# Shaping a minibinder against methylenetetrahydrofolate reductase

The target is methylenetetrahydrofolate reductase (NAD(P)H) from unclassified Elusimicrobiota, possibly just one domain of it: MTVMEGQTLCPGVTEVRRITPTLFGVRVTHLLASKLKKLSELHRVNAKSDLFCFEVNPPDKSTEGALKRFKEIVVKAGLGPYFGIGTFPEF

The starting design is a 91-residue minibinder: GPKKGEKASEKDVREVRKHVEKVKREMLRILRRQLRRKLGSPARVRKYYELYRIKLDESFEKVIEDYREGEITRSELNEVLRFHRDYISRL

This is the structural model for those sequences.
Amino acid sequence: MTVMEGQTLCPGVTEVRRITPTLFGVRVTHLLASKLKKLSELHRVNAKSDLFCFEVNPPDKSTEGALKRFKEIVVKAGLGPYFGIGTFPEF
Amino acid sequence: GPKKGEKASEKDVREVRKHVEKVKREMLRILRRQLRRKLGSPARVRKYYELYRIKLDESFEKVIEDYREGEITRSELNEVLRFHRDYISRL
């Protein structure tokens, strides 16, 4: 199973999946999709998709690594508060 | 309330802040329950609760400021609050 759901995800993210061996996608709610559509690091399958795709380099080629990369992109863009990144410490 | 792109009045911001504080109190009660379940140690629960609280305060202040500046609507602000509450509930 290459899909992450539930308690390992940040707010506003409903799914993380592998699309190809090196390409991963993060599904988000509609509000957050509107905030993400201008980020050049992320690509949508089509203009209406809530799945944002990006390449993941070794050693992070996993759904966990993809989520980490997504969080880095979101934080660099100043969108952390919307996704709760940095709000919920890891145990 | 203000339209997207329009700064919120001081009255509107004050009412939103009151709403955010109410929701935040509910979320913090849920968070403490989740931390007790996951951590077991009262000292660790208190430590992580305080860390979460501080980070949540910072995140929601940013979201309130974005509302004030017209970057998001009241409905979008409420959706962000719901995202965070849902995540904490599944923690």

The site combines the target's helical L31, L32, S34, K35, P81 and Y82 with loops carrying P11, T29 and T87 through F91. All structures and binding outcomes here are computational estimates, and none has been measured. Each trial mutates the working design, the best binder so far.

## 1. Y52V/D66I/Y87W

What follows from two aliphatic replacements in helix 2 and a larger ring in helix 3?

Result: Predicted affinity decreases. Originally, Y52 hydrogen-bonds to the target's P89 backbone, D66 bonds to target Y82, and Y87 lies against target L9–P11 and F88. Valine and isoleucine side chains cannot hydrogen-bond, but without a reliable pose the cause stays open.

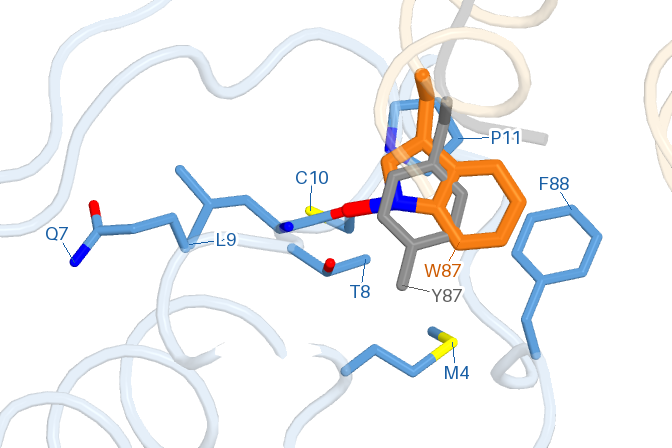
Y87W near target L9, C10, P11 and F88, with the old side chain gray, the new one orange and target residues blue. Each close-up shows one of several predicted models, with close polar atoms joined by dashes; a bond that most other predictions lack is treated as absent in the text.

## 2. Y52L/V80Y/H84I

What if rings at 52 and 84 become aliphatic while 80 gains one?

Result: The variant scores far below the working design, and its placement is uncertain. Tyrosine may crowd the spot where V80 meets target Y82, and isoleucine cannot reproduce H84's hydrogen bond to the target's P81 backbone.

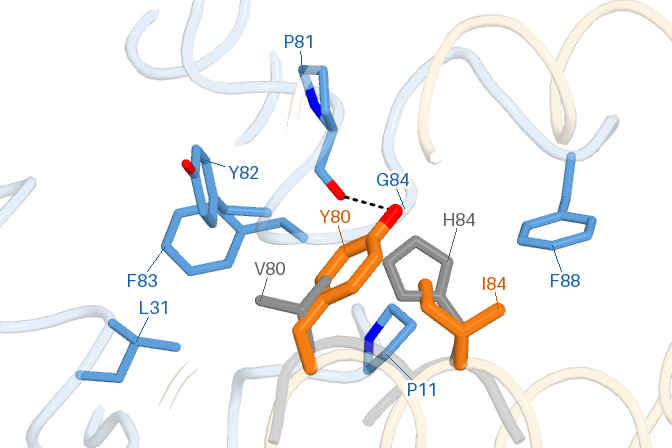
H84I and V80Y near target P11, P81, Y82 and F88.

## 3. K55L/I72M/E76L

How does the binder fare with two charges removed and a flexible methionine in its loop?

Result: It is a poorer predicted binder. The original residues touch target G86/T87, Y82 and L31, respectively. No dependable pose shows what their replacements do.

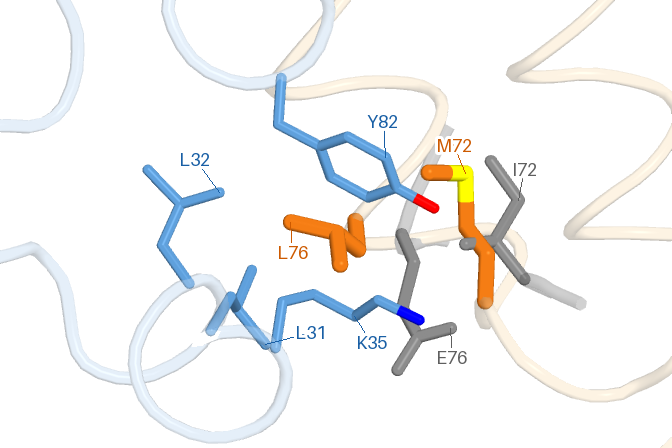
E76L and I72M near target L31, K35 and Y82.

## 4. L56A/E76R

What about trimming helix 2 and reversing a charge in helix 3?

Result: The pair is predicted to destabilize the complex. Alanine may lose L56's contact with target T87, and arginine could repel target K35, though the pose is too uncertain to confirm either.

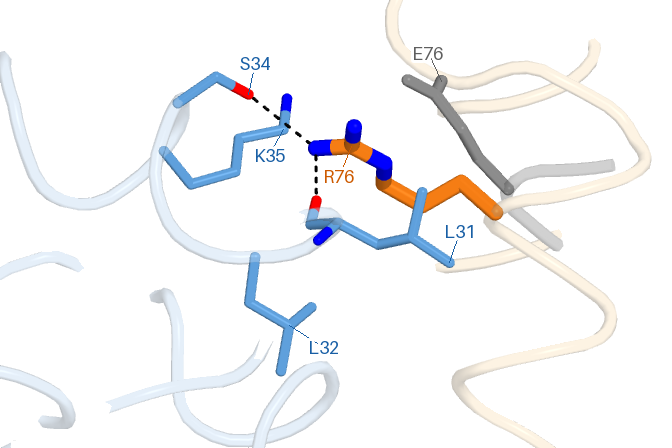
E76R near target L31, S34 and K35.

## 5. L39Y/L56M/S59Y

What do larger side chains do in the first loop and helix 2?

Result: Predicted affinity is about unchanged. The binder shifts: M56 and Y59 reach target I85, but position 39 leaves target F91 and position 59 loses its hydrogen bond to target T87. Gains and losses may cancel.

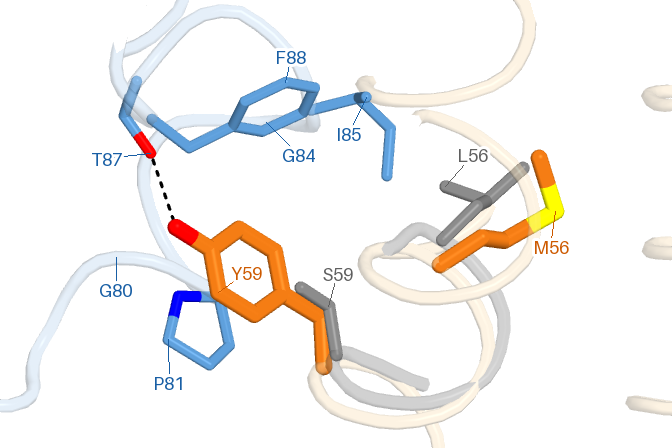
S59Y and L56M near target G80, P81, I85 and T87.

## 6. K18R/I72T/F83N

What happens when two hydrophobic residues turn polar, alongside a conservative swap in helix 1?

Result: Predicted affinity increases greatly, and this becomes the working design. Where I72 only rested against target Y82, T72 hydrogen-bonds to it and to target K35. N83 keeps phenylalanine's contacts with target P11 and G12, leaves L32 and bonds to T29. Binder E76 and E79 also gain hydrogen bonds, while R18 has no lasting contact. Satisfying the target's polar groups plausibly explains the gain, though no mutation is isolated.

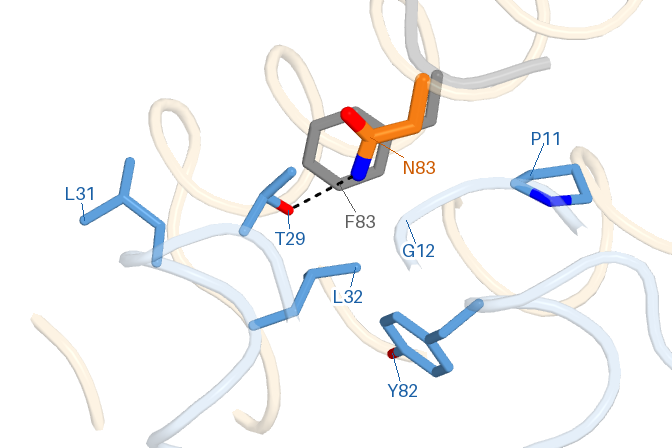
F83N near target P11, G12, T29 and L32.

## 7. T72I/N83D

What if isoleucine returns to 72 and the amide at 83 becomes an acid?

Result: This is a much poorer predicted binder. I72 still touches target Y82 but loses threonine's hydrogen bonds, and D83 retains only target P11. Binder E76 also loses its bond to target S34, suggesting that these polar contacts support one another.

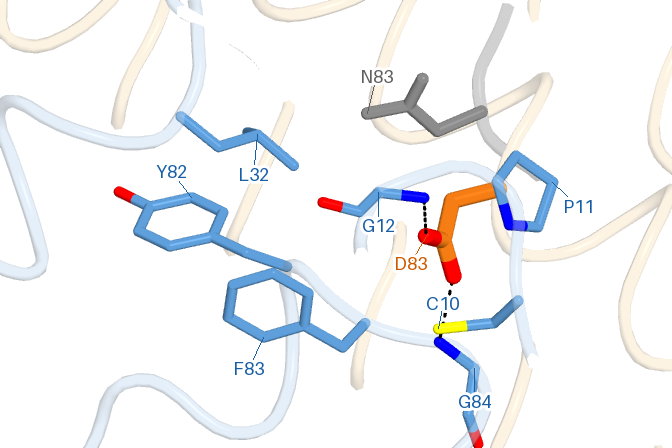
N83D near target P11, G12 and L32.

## 8. D12E/E76Q

How about lengthening an acid in helix 1 and neutralizing one in helix 3?

Result: Predicted affinity is higher, and both mutations join the working design. Position 76 gives up a salt bridge to target K35, keeps its bond to S34, and now both touches L31 and bonds to its backbone. An amide can donate hydrogen bonds as well as accept them, which may suit this spot. E12 stays off the interface, although a contribution cannot be excluded.

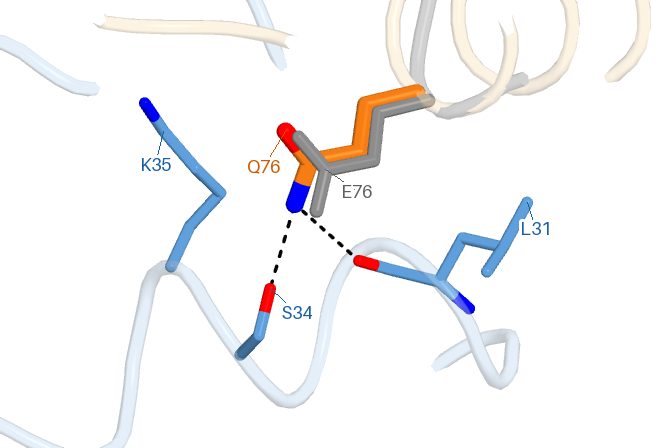
E76Q near target L31, S34 and K35.

## 9. E10K/N83D/H84Y

What comes of a charge reversal in helix 1 with neighboring acid and tyrosine substitutions in helix 3?

Result: The variant scores about level with the working design. D83 preserves asparagine's contacts here, so aspartate alone seems unlikely to explain trial 7. Y84 keeps histidine's packing and adds hydrogen bonds to target T87 and the P81 and G84 backbone. Binder E79 loses its bond to the target's L32 backbone, and position 10 remains out of contact.

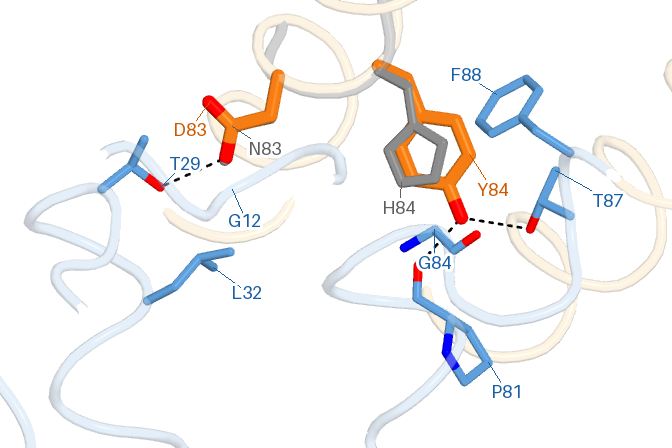
H84Y and N83D near target T29, P81, G84 and T87.

## 10. Y48L/D66N

What if helix 2 loses a ring and a negative charge?

Result: Predicted affinity is lower. L48 still meets target F91, and N66 still bonds to target Y82, so their contacts explain little. Subtler shifts may matter: binder V63 moves from target Y82 to P81, and T72 loses its bond to target K35.

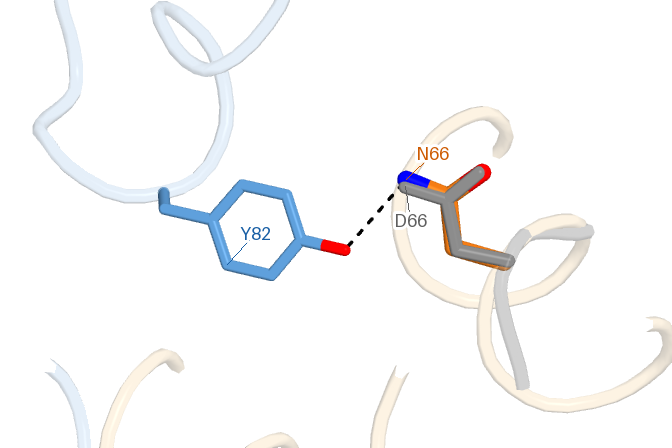
D66N beside target Y82.

## 11. N83D/H84Y

How does this pair behave without E10K?

Result: Predicted affinity again holds steady, so E10K appears to matter little. D83 and Y84 repeat their trial 9 contacts, while binder E79 loses its bonds to the target's H30–L32 backbone, perhaps offsetting tyrosine's additions.

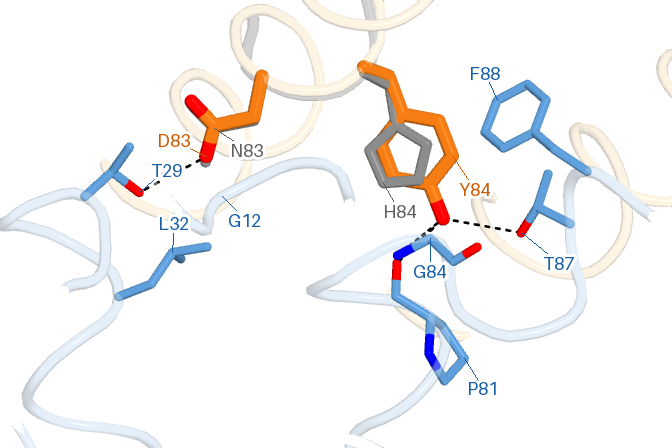
H84Y and N83D near target G12, T29, T87 and F88.

## 12. T72I/Q76E/H84I

What if 72 and 76 revert while 84 becomes aliphatic?

Result: Predicted affinity decreases sharply. Positions 72 and 76 still touch target Y82 and L31 but lose their hydrogen bonds. I84 keeps target P11 while losing G84 and F88, suggesting that a ring fills this space better. Any of the changes could contribute.

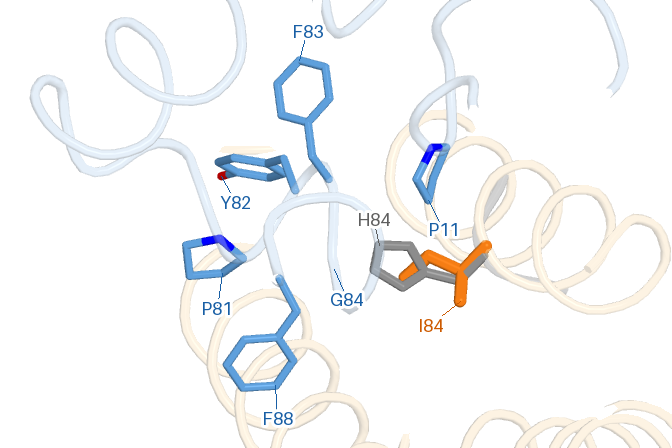
H84I near target P11, G84 and F88.

## 13. V80A/L91S

What do smaller residues do in helix 3 and at the C-terminus?

Result: They are predicted to destabilize the complex strongly. A80 still touches target Y82, presumably less fully than valine. S91 makes a new contact with target F91, but binder L39 and Y48 lose that ring. Disturbed hydrophobic packing is a possible cause.

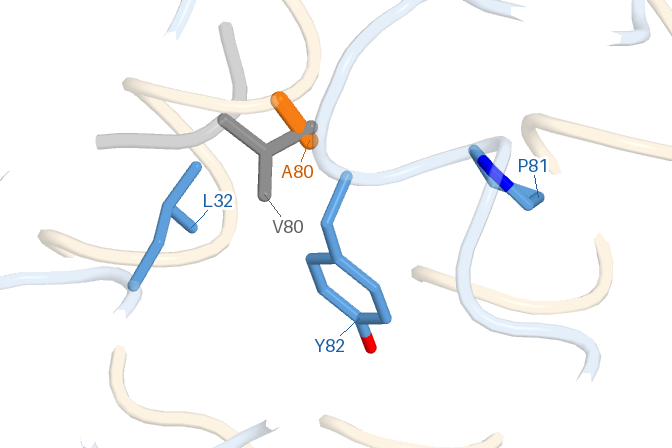
V80A near target L32, P81 and Y82.

## 14. L39D/K55I/E79W

What if the first loop gains a charge while helices 2 and 3 each lose one?

Result: The variant scores far below the working design. D39 leaves target F91, while I55 adds target F88 to its T87 contact. W79 still rests on target T29 and L31 but loses glutamate's bonds to T29 and the H30–L32 backbone. Tryptophan cannot accept hydrogen bonds as a carboxylate does, which probably contributes.

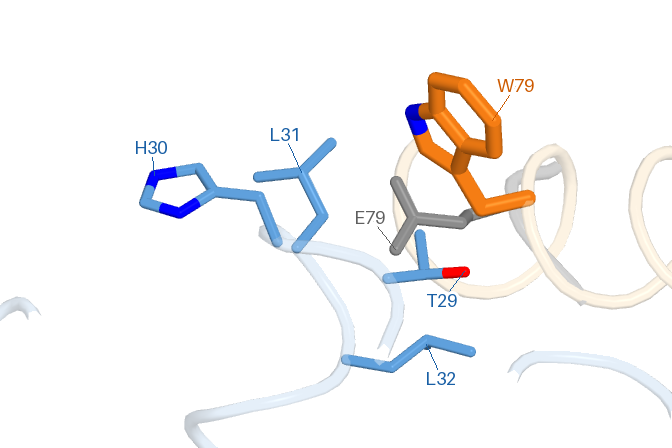
E79W near target T29, H30, L31 and L32.

## 15. K62L/T72Y

How do leucine in helix 2 and a large hydroxyl-bearing residue in the following loop fare?

Result: Predicted affinity is much lower, and no trustworthy pose emerges. K62 had touched target P81, and T72 had bonded to target K35 and Y82. Tyrosine's hydroxyl may reach too far to substitute for threonine's.

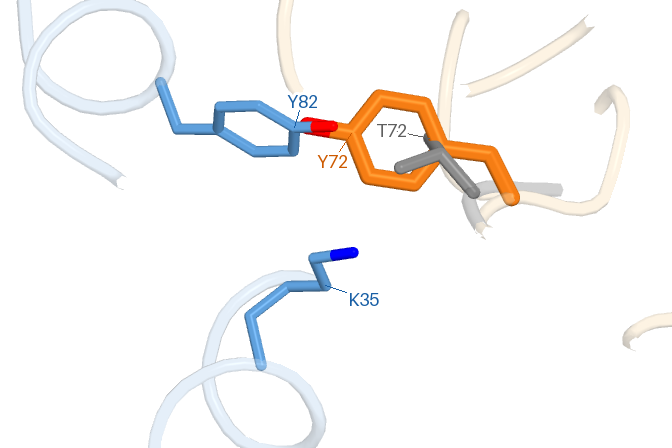
T72Y near target K35 and Y82, with the variant overlaid on the earlier design's pose.

## 16. Y52I/I88F/R90A

What if a ring leaves 52, another appears at 88, and 90 is trimmed?

Result: Predicted affinity barely moves. I52 keeps tyrosine's packing against target F88 and P89 without its backbone hydrogen bond, so that bond seems dispensable in this combination. The binder's new F88 meets target F88 as isoleucine did, and position 90 still only grazes the target.

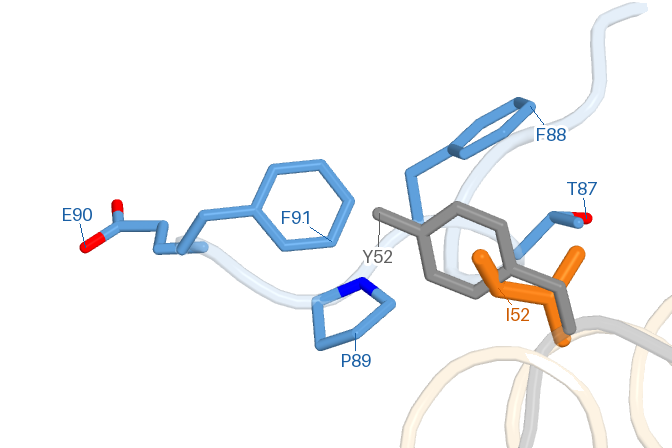
Y52I near target F88 and P89.

## 17. S59F/S75Y/V80Q

What happens when three small side chains grow?

Result: The variant is a far poorer predicted binder, and its pose shifts. F59 reaches target Y82 but loses serine's bond to T87. Q80 moves from target Y82 to L31, and Y75 loses serine's faint contact with target L31. Crowding may be displacing the binder.

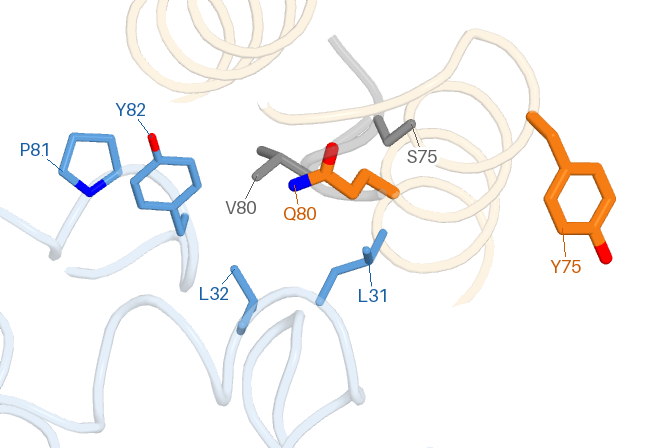
V80Q and S75Y near target L31, L32 and Y82.

## 18. Q76Y/E79N

What about a ring at 76 and a shorter, neutral residue at 79?

Result: Predicted affinity decreases. Y76 still bonds to target S34 and N79 to target T29, but both lose their predecessors' bonds to the target backbone, a plausible cause. Binder T72 also loses its bond to target Y82.

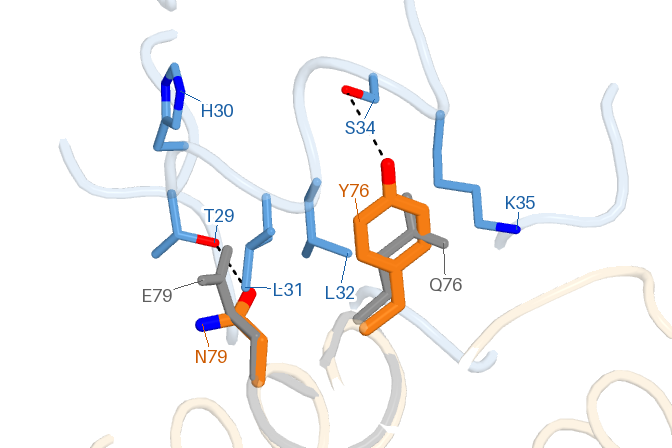
Q76Y and E79N near target T29, L31, S34 and K35.

## What the target wants

The best design comes from trial 8, carries D12E/K18R/I72T/E76Q/F83N and scores far above the start, with a confidently modelled interface: GPKKGEKASEKEVREVRRHVEKVKREMLRILRRQLRRKLGSPARVRKYYELYRIKLDESFEKVIEDYREGETTRSQLNEVLRNHRDYISRL

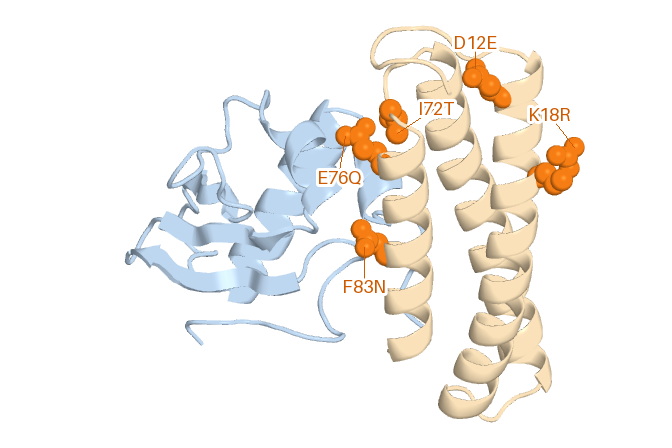
The final complex, with the target pale blue, the binder pale orange and side chains that differ from the start as orange spheres.

Most mutations were tested in groups, so individual roles are inferred. The predictions favor a polar network facing target T29–K35 and Y82: a small hydroxyl at binder position 72, glutamine at 76, glutamate at 79 and asparagine at 83, supported by D66. Aspartate at 83 is tolerated alongside tyrosine at 84.

Beside that network, they favor hydrophobic cover: binder L35, L39 and Y48 around target F91, V80 against target Y82, and rings at 84 and 87 against target P11 and F88. Positions 52 and 88 appear to accept either isoleucine or an aromatic ring.

The predictions argue against hydrophobic or bulky residues at 72, isoleucine at 84, resizing V80, and replacements at 76 or 79 that give up hydrogen bonds to the target backbone.